Editing a nanobody against a STAS domain

An arginine stood out on a helix of the binding site, a positive charge beside a patch of hydrophobic side chains. The target was a STAS domain-containing protein from Desulfobacteraceae. All structures and binding effects were computed, not measured, and could be mistaken.

Target: MEIIQENTKGVEIFSVKGSLDSNTSTEFETRIYAALESGQRKLILNLEDLEYISSAGIRVMLKTTKDLKRMEGTVVLCALQDYVKEVFDIAGFDGYLNIEKSLEEAMVKI

Starting nanobody, numbered sequentially along the chain: QVQLVESGGGLVQPGRSLRLSCAASGYTISEHVMAWYRQAPGKQRELVASILDDAYTNYADSVKGRFTISRDNGKNTVYLQMNSLKPEDTAVYYCNVPQPNYWGQGTQVTVSS

Backbone model:
């Protein structure tokens, strides 16, 4: 797993490459919450290069969405590959998550 | 090798209950979305319920309030409690792991007077 973090106009963008399994999801969560501790409240998760996600990775995204909503912030997921999106559709997670097709659309919505 | 084995199906009268079990082997279910599907004769297979964990479940509208999906990670098993069964619930019920898309062999449920 590789995570590239950047800030653009007050938006913290996490670009995730590879797999979010039980081990790598812990690292991902740590980086997200470090950004929240530093005061970031507008996050984009760019998942264009994400190849696999476990239940642990999904739980991090659900928890982050819920926690940011309580903090009057937001997180937007974008660019999901088709087979990752299929799991989200089966589980009905589109009712819990903010998902856009591209980074550009996520930047407009955030 | 991954195996998903469904059990608990049978013939029951309308209004009765059944509990289906899906035992997994060669695969640890605790970190994965699990689902139940059903397929009636001549119809497409349809999602019945899915579970990530106790806080995140999803149900088809036709079964909401009557069916409950649950899991016991210690037994590596997923359950479907089916209450107030109706003739339209008659189908083969399949346990599924959406990723990497494993299916069980199915268990027949028949609801008839």
């Amino acid at each position: 797993m590789e995570i590239i973090q950047e800030n653009t106009k007050g938006v913290e963008i996490f670009s995730v490459k590879g797999s979010l399994d039980s081990n790598t999801s812990t690292e991902f969560e740590t980086r997200i919450y470090a950004a929240l501790e530093s005061g970031q409240r507008k996050l984009i998760l760019n998942l264009e290069d994400l190849e696999y996600i476990s239940s642990a990775g999904i739980r991090v995204m659900l928890k982050t969405t819920k926690d940011l909503k309580r903090m009057e912030g937001t997180v937007v997921l974008c660019a999901l590959q088709d087979y990752v999106k299929e799991v989200f559709d089966i589980a009905g997670f589109d009712g819990y998550l903010n998902i856009e097709k591209s980074l550009e659309e996520a930047m407009v919505k955030i | 090798q991954v195996q998903l084995v469904e059990s608990g199906g049978g013939l029951v009268q309308p209004g009765r209950s059944l509990r289906l079990s899906c035992a997994a082997s060669g695969y640890t279910i605790s970190e994965h979305v699990m689902a139940w599907y059903r397929q009636a004769p001549g119809k497409q297979r349809e999602l019945v319920a899915s579970i990530l964990d106790d806080a995140y479940t999803n149900y088809a509208d036709s079964v909401k309030g009557r069916f409950t999906i649950s899991r016991d990670n210690g037994k590596n098993t997923v359950y479907l409690q089916m209450n107030s069964l109706k003739p339209e619930d008659t189908a083969v019920y399949y346990c599924n792991v959406p990723q990497p898309n494993y299916w069980g062999q199915g268990t027949q449920v028949t609801v008839s007077s």

Initially, the binder's Glu31 and Val33 in CDR1 hydrogen-bonded through their backbones to target Ser55. In CDR2, Leu52 lay against target Ser55, Arg59 and Phe93, while Ser50 and Asn58 bonded to the backbone of target Ile90. CDR3 covered target Tyr83, Val87 and Ile90. Every edit was made to the template, meaning the best binder so far.

The variant with leucine in place of Val33, glutamate in place of Ser50, isoleucine in place of Leu52 and valine in place of Tyr56 showed greatly reduced predicted binding. It could not be placed reliably. The larger residues at 33 and 50 may have crowded the approach to target Ile90 and Ala91.

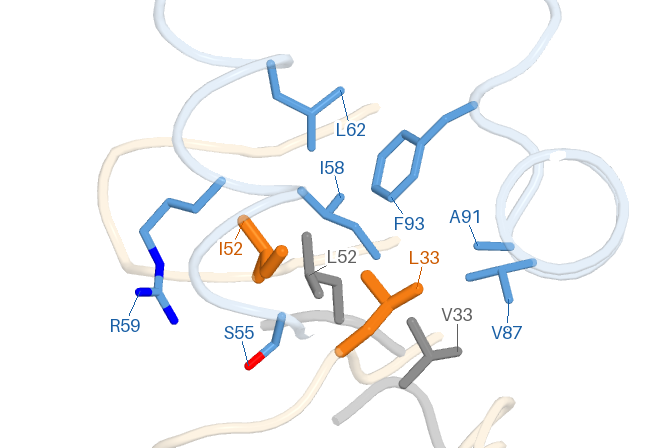
Isoleucine in place of Leu52 and leucine in place of Val33 near target Ser55 and Phe93, with old side chains gray, new ones orange and target residues blue. Throughout, dashed lines are the polar contacts of just the one model drawn; the discussion ignores those that don't recur across predictions.

The next design put isoleucine in place of Glu31, aspartate in place of Leu52, glutamine in place of Asp53 and tyrosine in place of Asn58, and was modelled as a far looser binder. Its position was uncertain. Burying aspartate beside target Phe93, where leucine had been, would probably be costly.

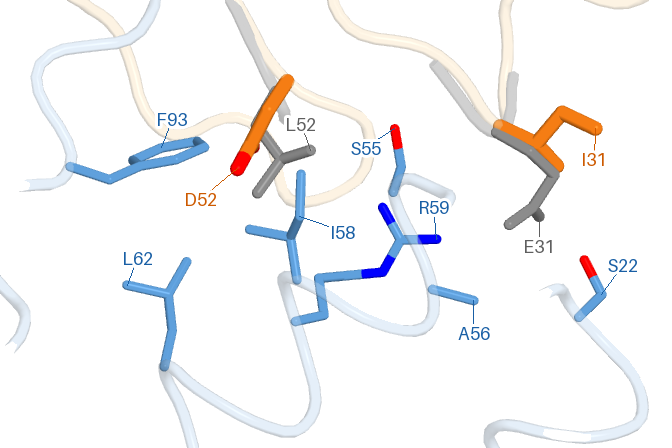
Aspartate in place of Leu52 and isoleucine in place of Glu31, overlaid on the template's pose near target Ser22 and Phe93.

Following edits to arginine in place of Ser30 and Tyr56 and glutamine in place of Glu31 and Asp53, predicted binding was weaker. No dependable structure emerged. Removing acids and adding arginines may have suited target Arg59 and Lys63 poorly.

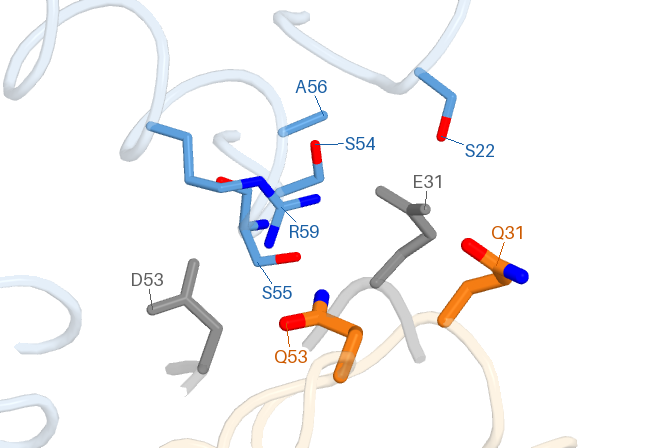
Glutamine in place of Glu31 and Asp53, near target Ser22 and Arg59.

With phenylalanine in place of His32, valine in place of Leu52, glutamate in place of Ala55 and alanine in place of Pro98, the binder was predicted to bind more tightly. Val52 kept leucine's partners and added target Ile58 and Leu62, while Ala98 reached target Val87 as well as Ile90. Phe32 only grazed the target, as histidine had, and Glu55 made no lasting contact. The smaller side chains perhaps allowed a closer fit, though no edit was tested alone. This design became the template.

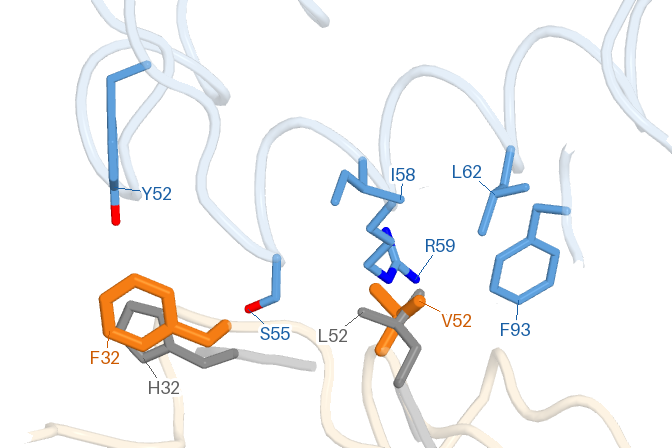
Valine in place of Leu52 and phenylalanine in place of His32, near target Tyr52, Ile58 and Phe93.

The variant with proline in place of Glu31, leucine in place of Tyr56, aspartate in place of Asn58 and alanine in place of Gln99 showed sharply reduced computed binding. Its interface was unresolved. Asn58 had bonded to the backbone of target Ala91 and Gly92, and aspartate, lacking the amide's hydrogen donor, may have been unable to do so.

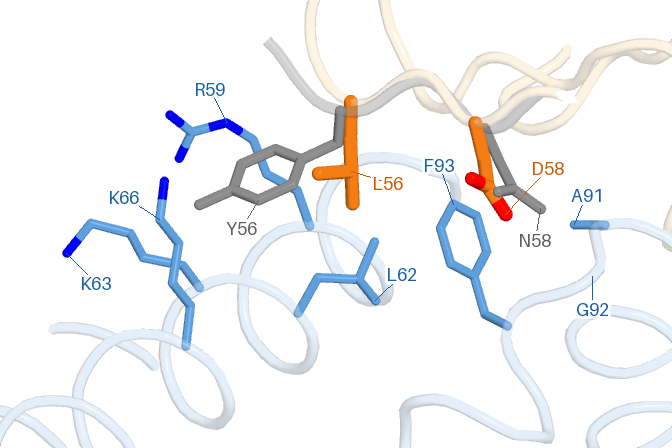
Leucine in place of Tyr56 and aspartate in place of Asn58, overlaid on the template's pose near target Leu62 and Gly92.

Serine in place of Val52, aspartate in place of Tyr56, glutamine in place of Asn58 and valine in place of Gln99 gave a much looser predicted binder. It found no clear orientation. Val52 and Tyr56 had both covered target Leu62, which small polar replacements would probably shield less well.

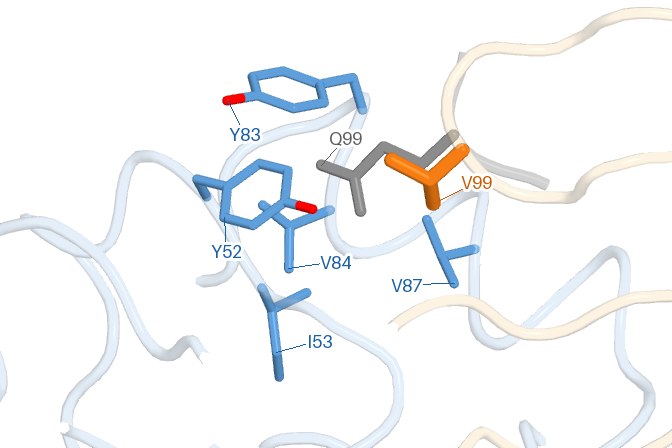
Valine in place of Gln99, overlaid on the template's pose near target Tyr83 and Val87.

Following edits to aspartate in place of Glu31 and Asn101, arginine in place of Val52 and isoleucine in place of Asp53, modelled binding was far weaker. The new contacts were uncertain, but Arg52 plausibly brought both bulk and like charge too near target Arg59.

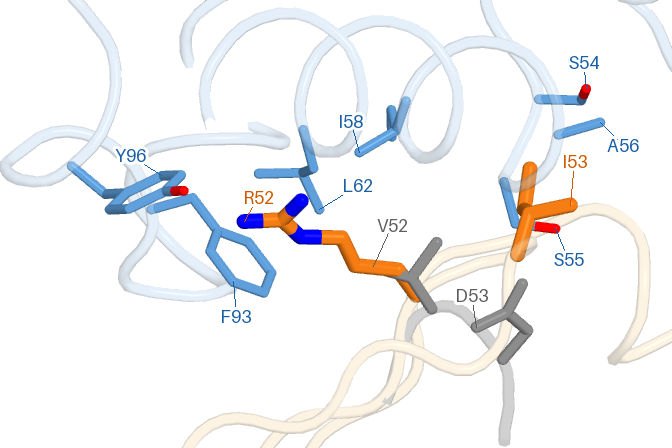
Arginine in place of Val52 and isoleucine in place of Asp53, overlaid on the template's pose near target Ile58 and Phe93.

With tyrosine in place of Ser30, methionine in place of Phe32, isoleucine in place of Asn58 and tryptophan in place of Gln99, the binder was expected to bind less tightly. Trp99 added contact with target Tyr52 and Tyr83, and the binder's Ile58 lay against target Phe93 and Tyr96. However, hydrogen bonds from position 58 to target Ala91 and Gly92 disappeared, as did that from position 30 to target Ser55, and Ala98 left target Ile90. The added packing apparently did not repay these losses.

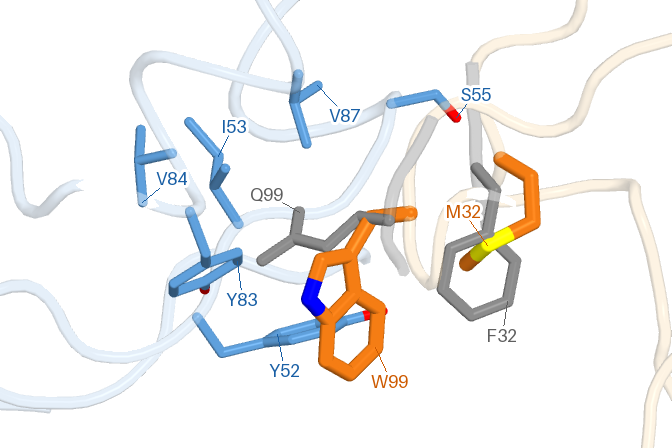
Tryptophan in place of Gln99 and methionine in place of Phe32, near target Tyr52 and Tyr83.

The variant with serine in place of Glu31, methionine in place of Ser50 and Asn96, and isoleucine in place of Tyr56 showed greatly reduced predicted binding. It lacked a trustworthy placement. Ser50 had bonded to the backbone of target Ala91, a close polar contact that methionine probably could not reproduce.

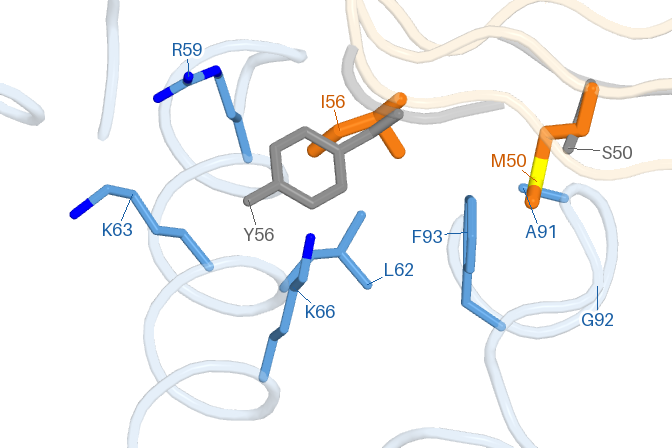
Isoleucine in place of Tyr56 and methionine in place of Ser50, overlaid on the template's pose near target Leu62 and Ala91.

The next design put glycine in place of Glu31, glutamate in place of Asp54, phenylalanine in place of Tyr56 and leucine in place of Pro100, and was modelled as a far tighter binder. Gly31 kept the backbone pairing with target Ser55 and added further hydrogen bonding to it. Phe56 retained tyrosine's contacts with target Arg59, Leu62 and Lys63 and extended to Lys66. Neither Glu54 nor Leu100 steadily touched the target.

Elsewhere, the binder's Glu55 gained a salt bridge with target Lys66 and the Gln99 backbone bonded to target Tyr83, although Val52 left target Ile58 and Asn101 eased off target Ile90. The gain may have reflected this broad resettling and could not be assigned to one edit. This design became the template.

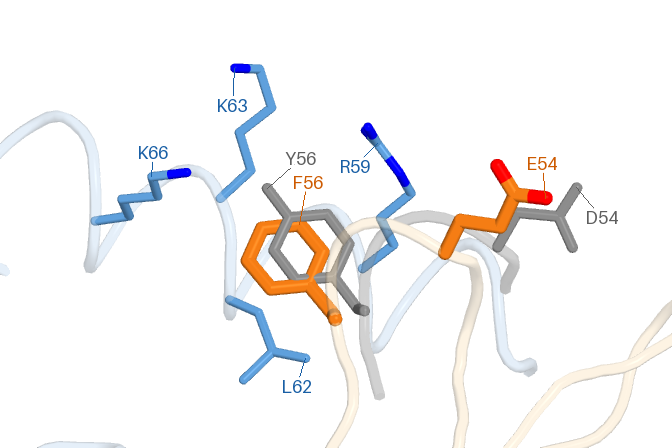
Phenylalanine in place of Tyr56 and glutamate in place of Asp54, with target Arg59, Leu62 and Lys66.

Following edits to serine in place of Gly31, tyrosine in place of Phe56, arginine in place of Ala98 and isoleucine in place of Gln99, computed binding was much weaker. No reliable arrangement emerged. Arginine may have been too large beside target Ile90, and isoleucine could not supply Gln99's side-chain bond to the backbone of target Ile53.

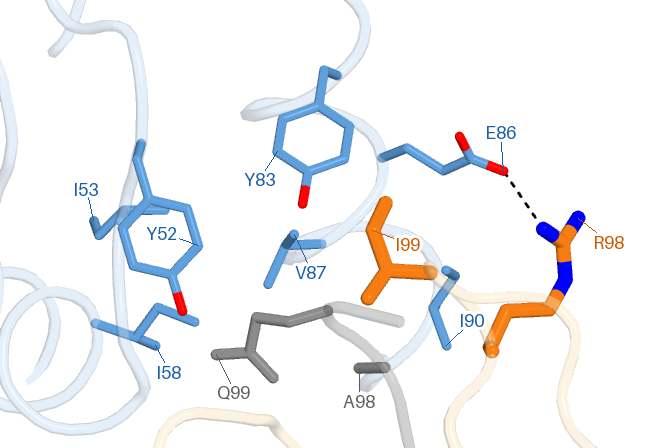
Isoleucine in place of Gln99 and arginine in place of Ala98, near target Ile53 and Ile90.

With asparagine in place of Ser30, methionine in place of Phe32, tryptophan in place of Asp53 and aspartate in place of Glu55, the binder was predicted to bind less tightly. It shifted, losing CDR1 contacts with target Ser55. Trp53 lay against target Arg59 and Leu62 but gave up the salt bridge to Arg59. Asp55 lost glutamate's bridges to target Arg59 and Lys66, suggesting that reach mattered as well as charge.

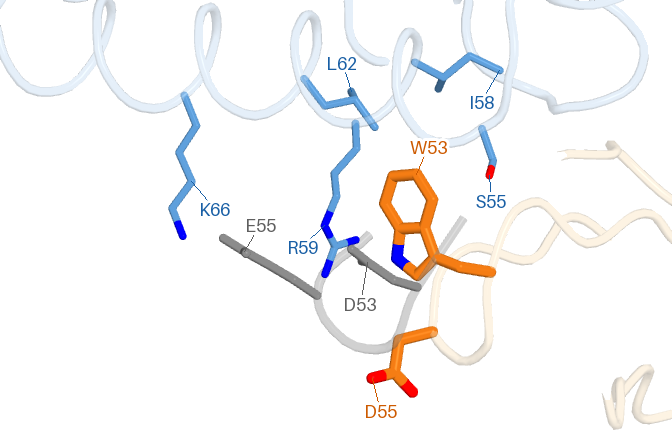
Tryptophan in place of Asp53 and aspartate in place of Glu55, with target Arg59 and Lys66.

The variant with phenylalanine in place of Val33, glutamate in place of Asp53, lysine in place of Glu55 and isoleucine in place of Asn101 showed sharply reduced modelled binding. Its placement was doubtful. Lys55 was probably repelled by target Arg59 and Lys66, and Phe33 may have crowded target Ser55.

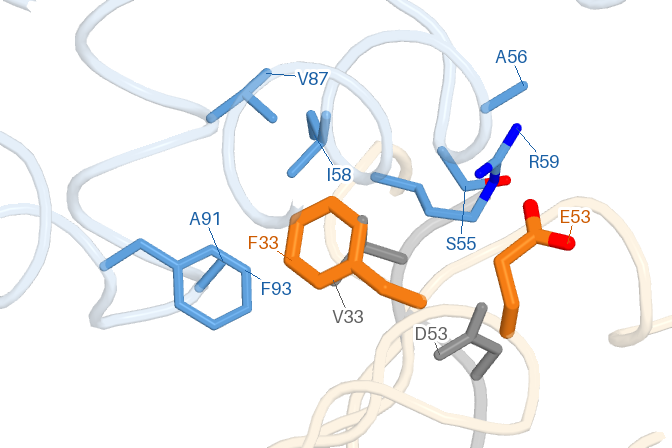
Phenylalanine in place of Val33 and glutamate in place of Asp53, near target Ser55 and Arg59.

Glutamate in place of Gly31, histidine in place of Phe32, leucine in place of Val52 and alanine in place of Glu55, all starting residues, gave a far looser predicted binder. Glu31 bonded to target Ser22 and His32 to target Tyr52. But Ala55 lost the salt bridges, Leu52 exchanged target Arg59 for Ile58, and the binder's Tyr37 lost its bond to target Ile90. This suggested that the reversed edits had mattered as a group.

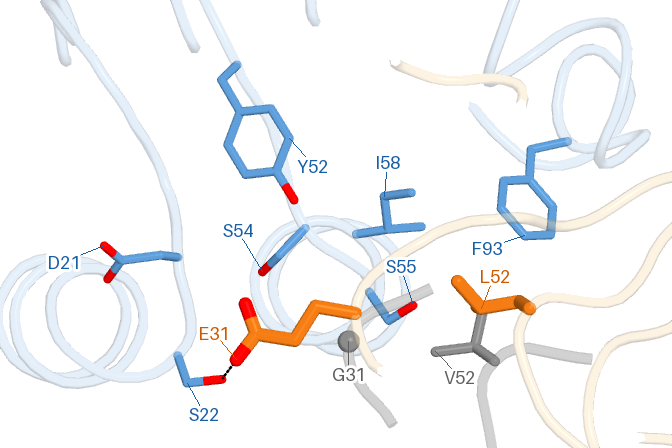
Leucine in place of Val52 and glutamate in place of Gly31, near target Ser22, Ile58 and Phe93.

Following edits to methionine in place of Gly31, serine in place of Val33, leucine in place of Phe56 and phenylalanine in place of Gln99, expected binding was far weaker. The complex was poorly defined. Possible causes included new bulk beside target Ser55 and loss of the flat ring against target Leu62.

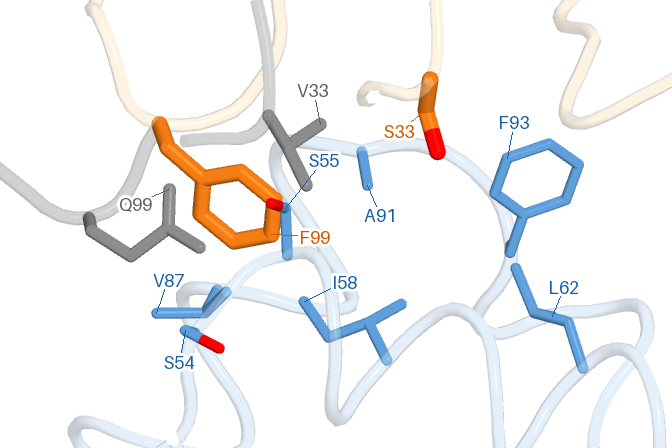
Phenylalanine in place of Gln99 and serine in place of Val33, with target Ser55 and Val87.

With phenylalanine in place of Val33, glutamine in place of Val52, glutamate in place of Phe56 and isoleucine in place of Asn101, the binder was predicted to bind much less tightly. Its contacts could not be trusted. Polar residues at 52 and 56 probably matched target Phe93 and Leu62 poorly, despite the positive charges near Glu56.

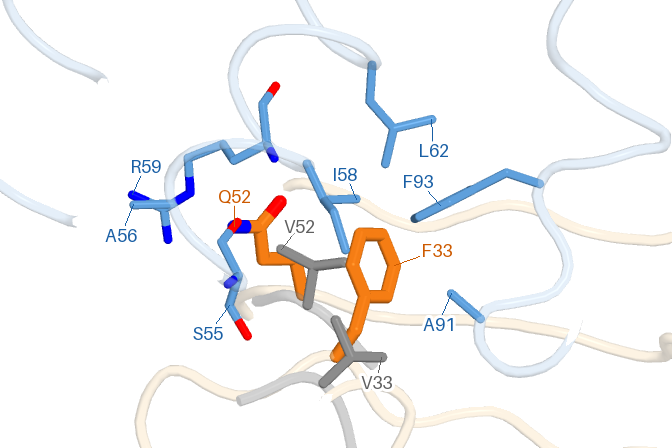
Glutamine in place of Val52 and phenylalanine in place of Val33, near target Leu62 and Phe93.

The best design overall carried Gly31, Phe32, Val52, Glu54, Glu55, Phe56, Ala98 and Leu100, and was predicted to bind far more tightly than the start.

Final nanobody: QVQLVESGGGLVQPGRSLRLSCAASGYTISGFVMAWYRQAPGKQRELVASIVDEEFTNYADSVKGRFTISRDNGKNTVYLQMNSLKPEDTAVYYCNVAQLNYWGQGTQVTVSS

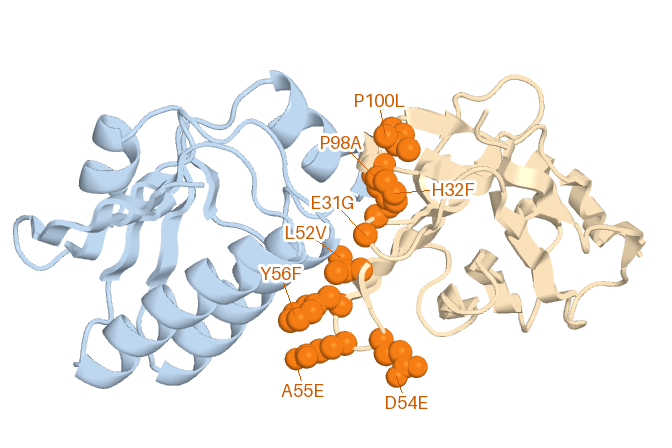
The final complex, with the target pale blue, the binder pale orange and side chains that differ from the start as orange spheres.

Because edits came in groups, each position's preference remained an inference. The predictions favored a binder with compact, hydrophobic Val52 against target Phe93, aromatic Phe56 across target Leu62, and acids facing the basic helix: Asp53 for target Arg59, and the longer Glu55 for Arg59 and Lys66. They favored small Ser30, Gly31 and Val33 around target Ser55, and small Ala98 against target Ile90. They also favored polar side chains that could bond to the target's backbone, with Tyr37, Ser50 and Asn58 along target Ile90 to Gly92, and Gln99 at target Ile53. They disfavored designs with added positive charge in CDR2, polar residues at 52, nonaromatic residues at 56, extra bulk at 33 or 50, or hydrophobic replacements for the amides at 58 and 99.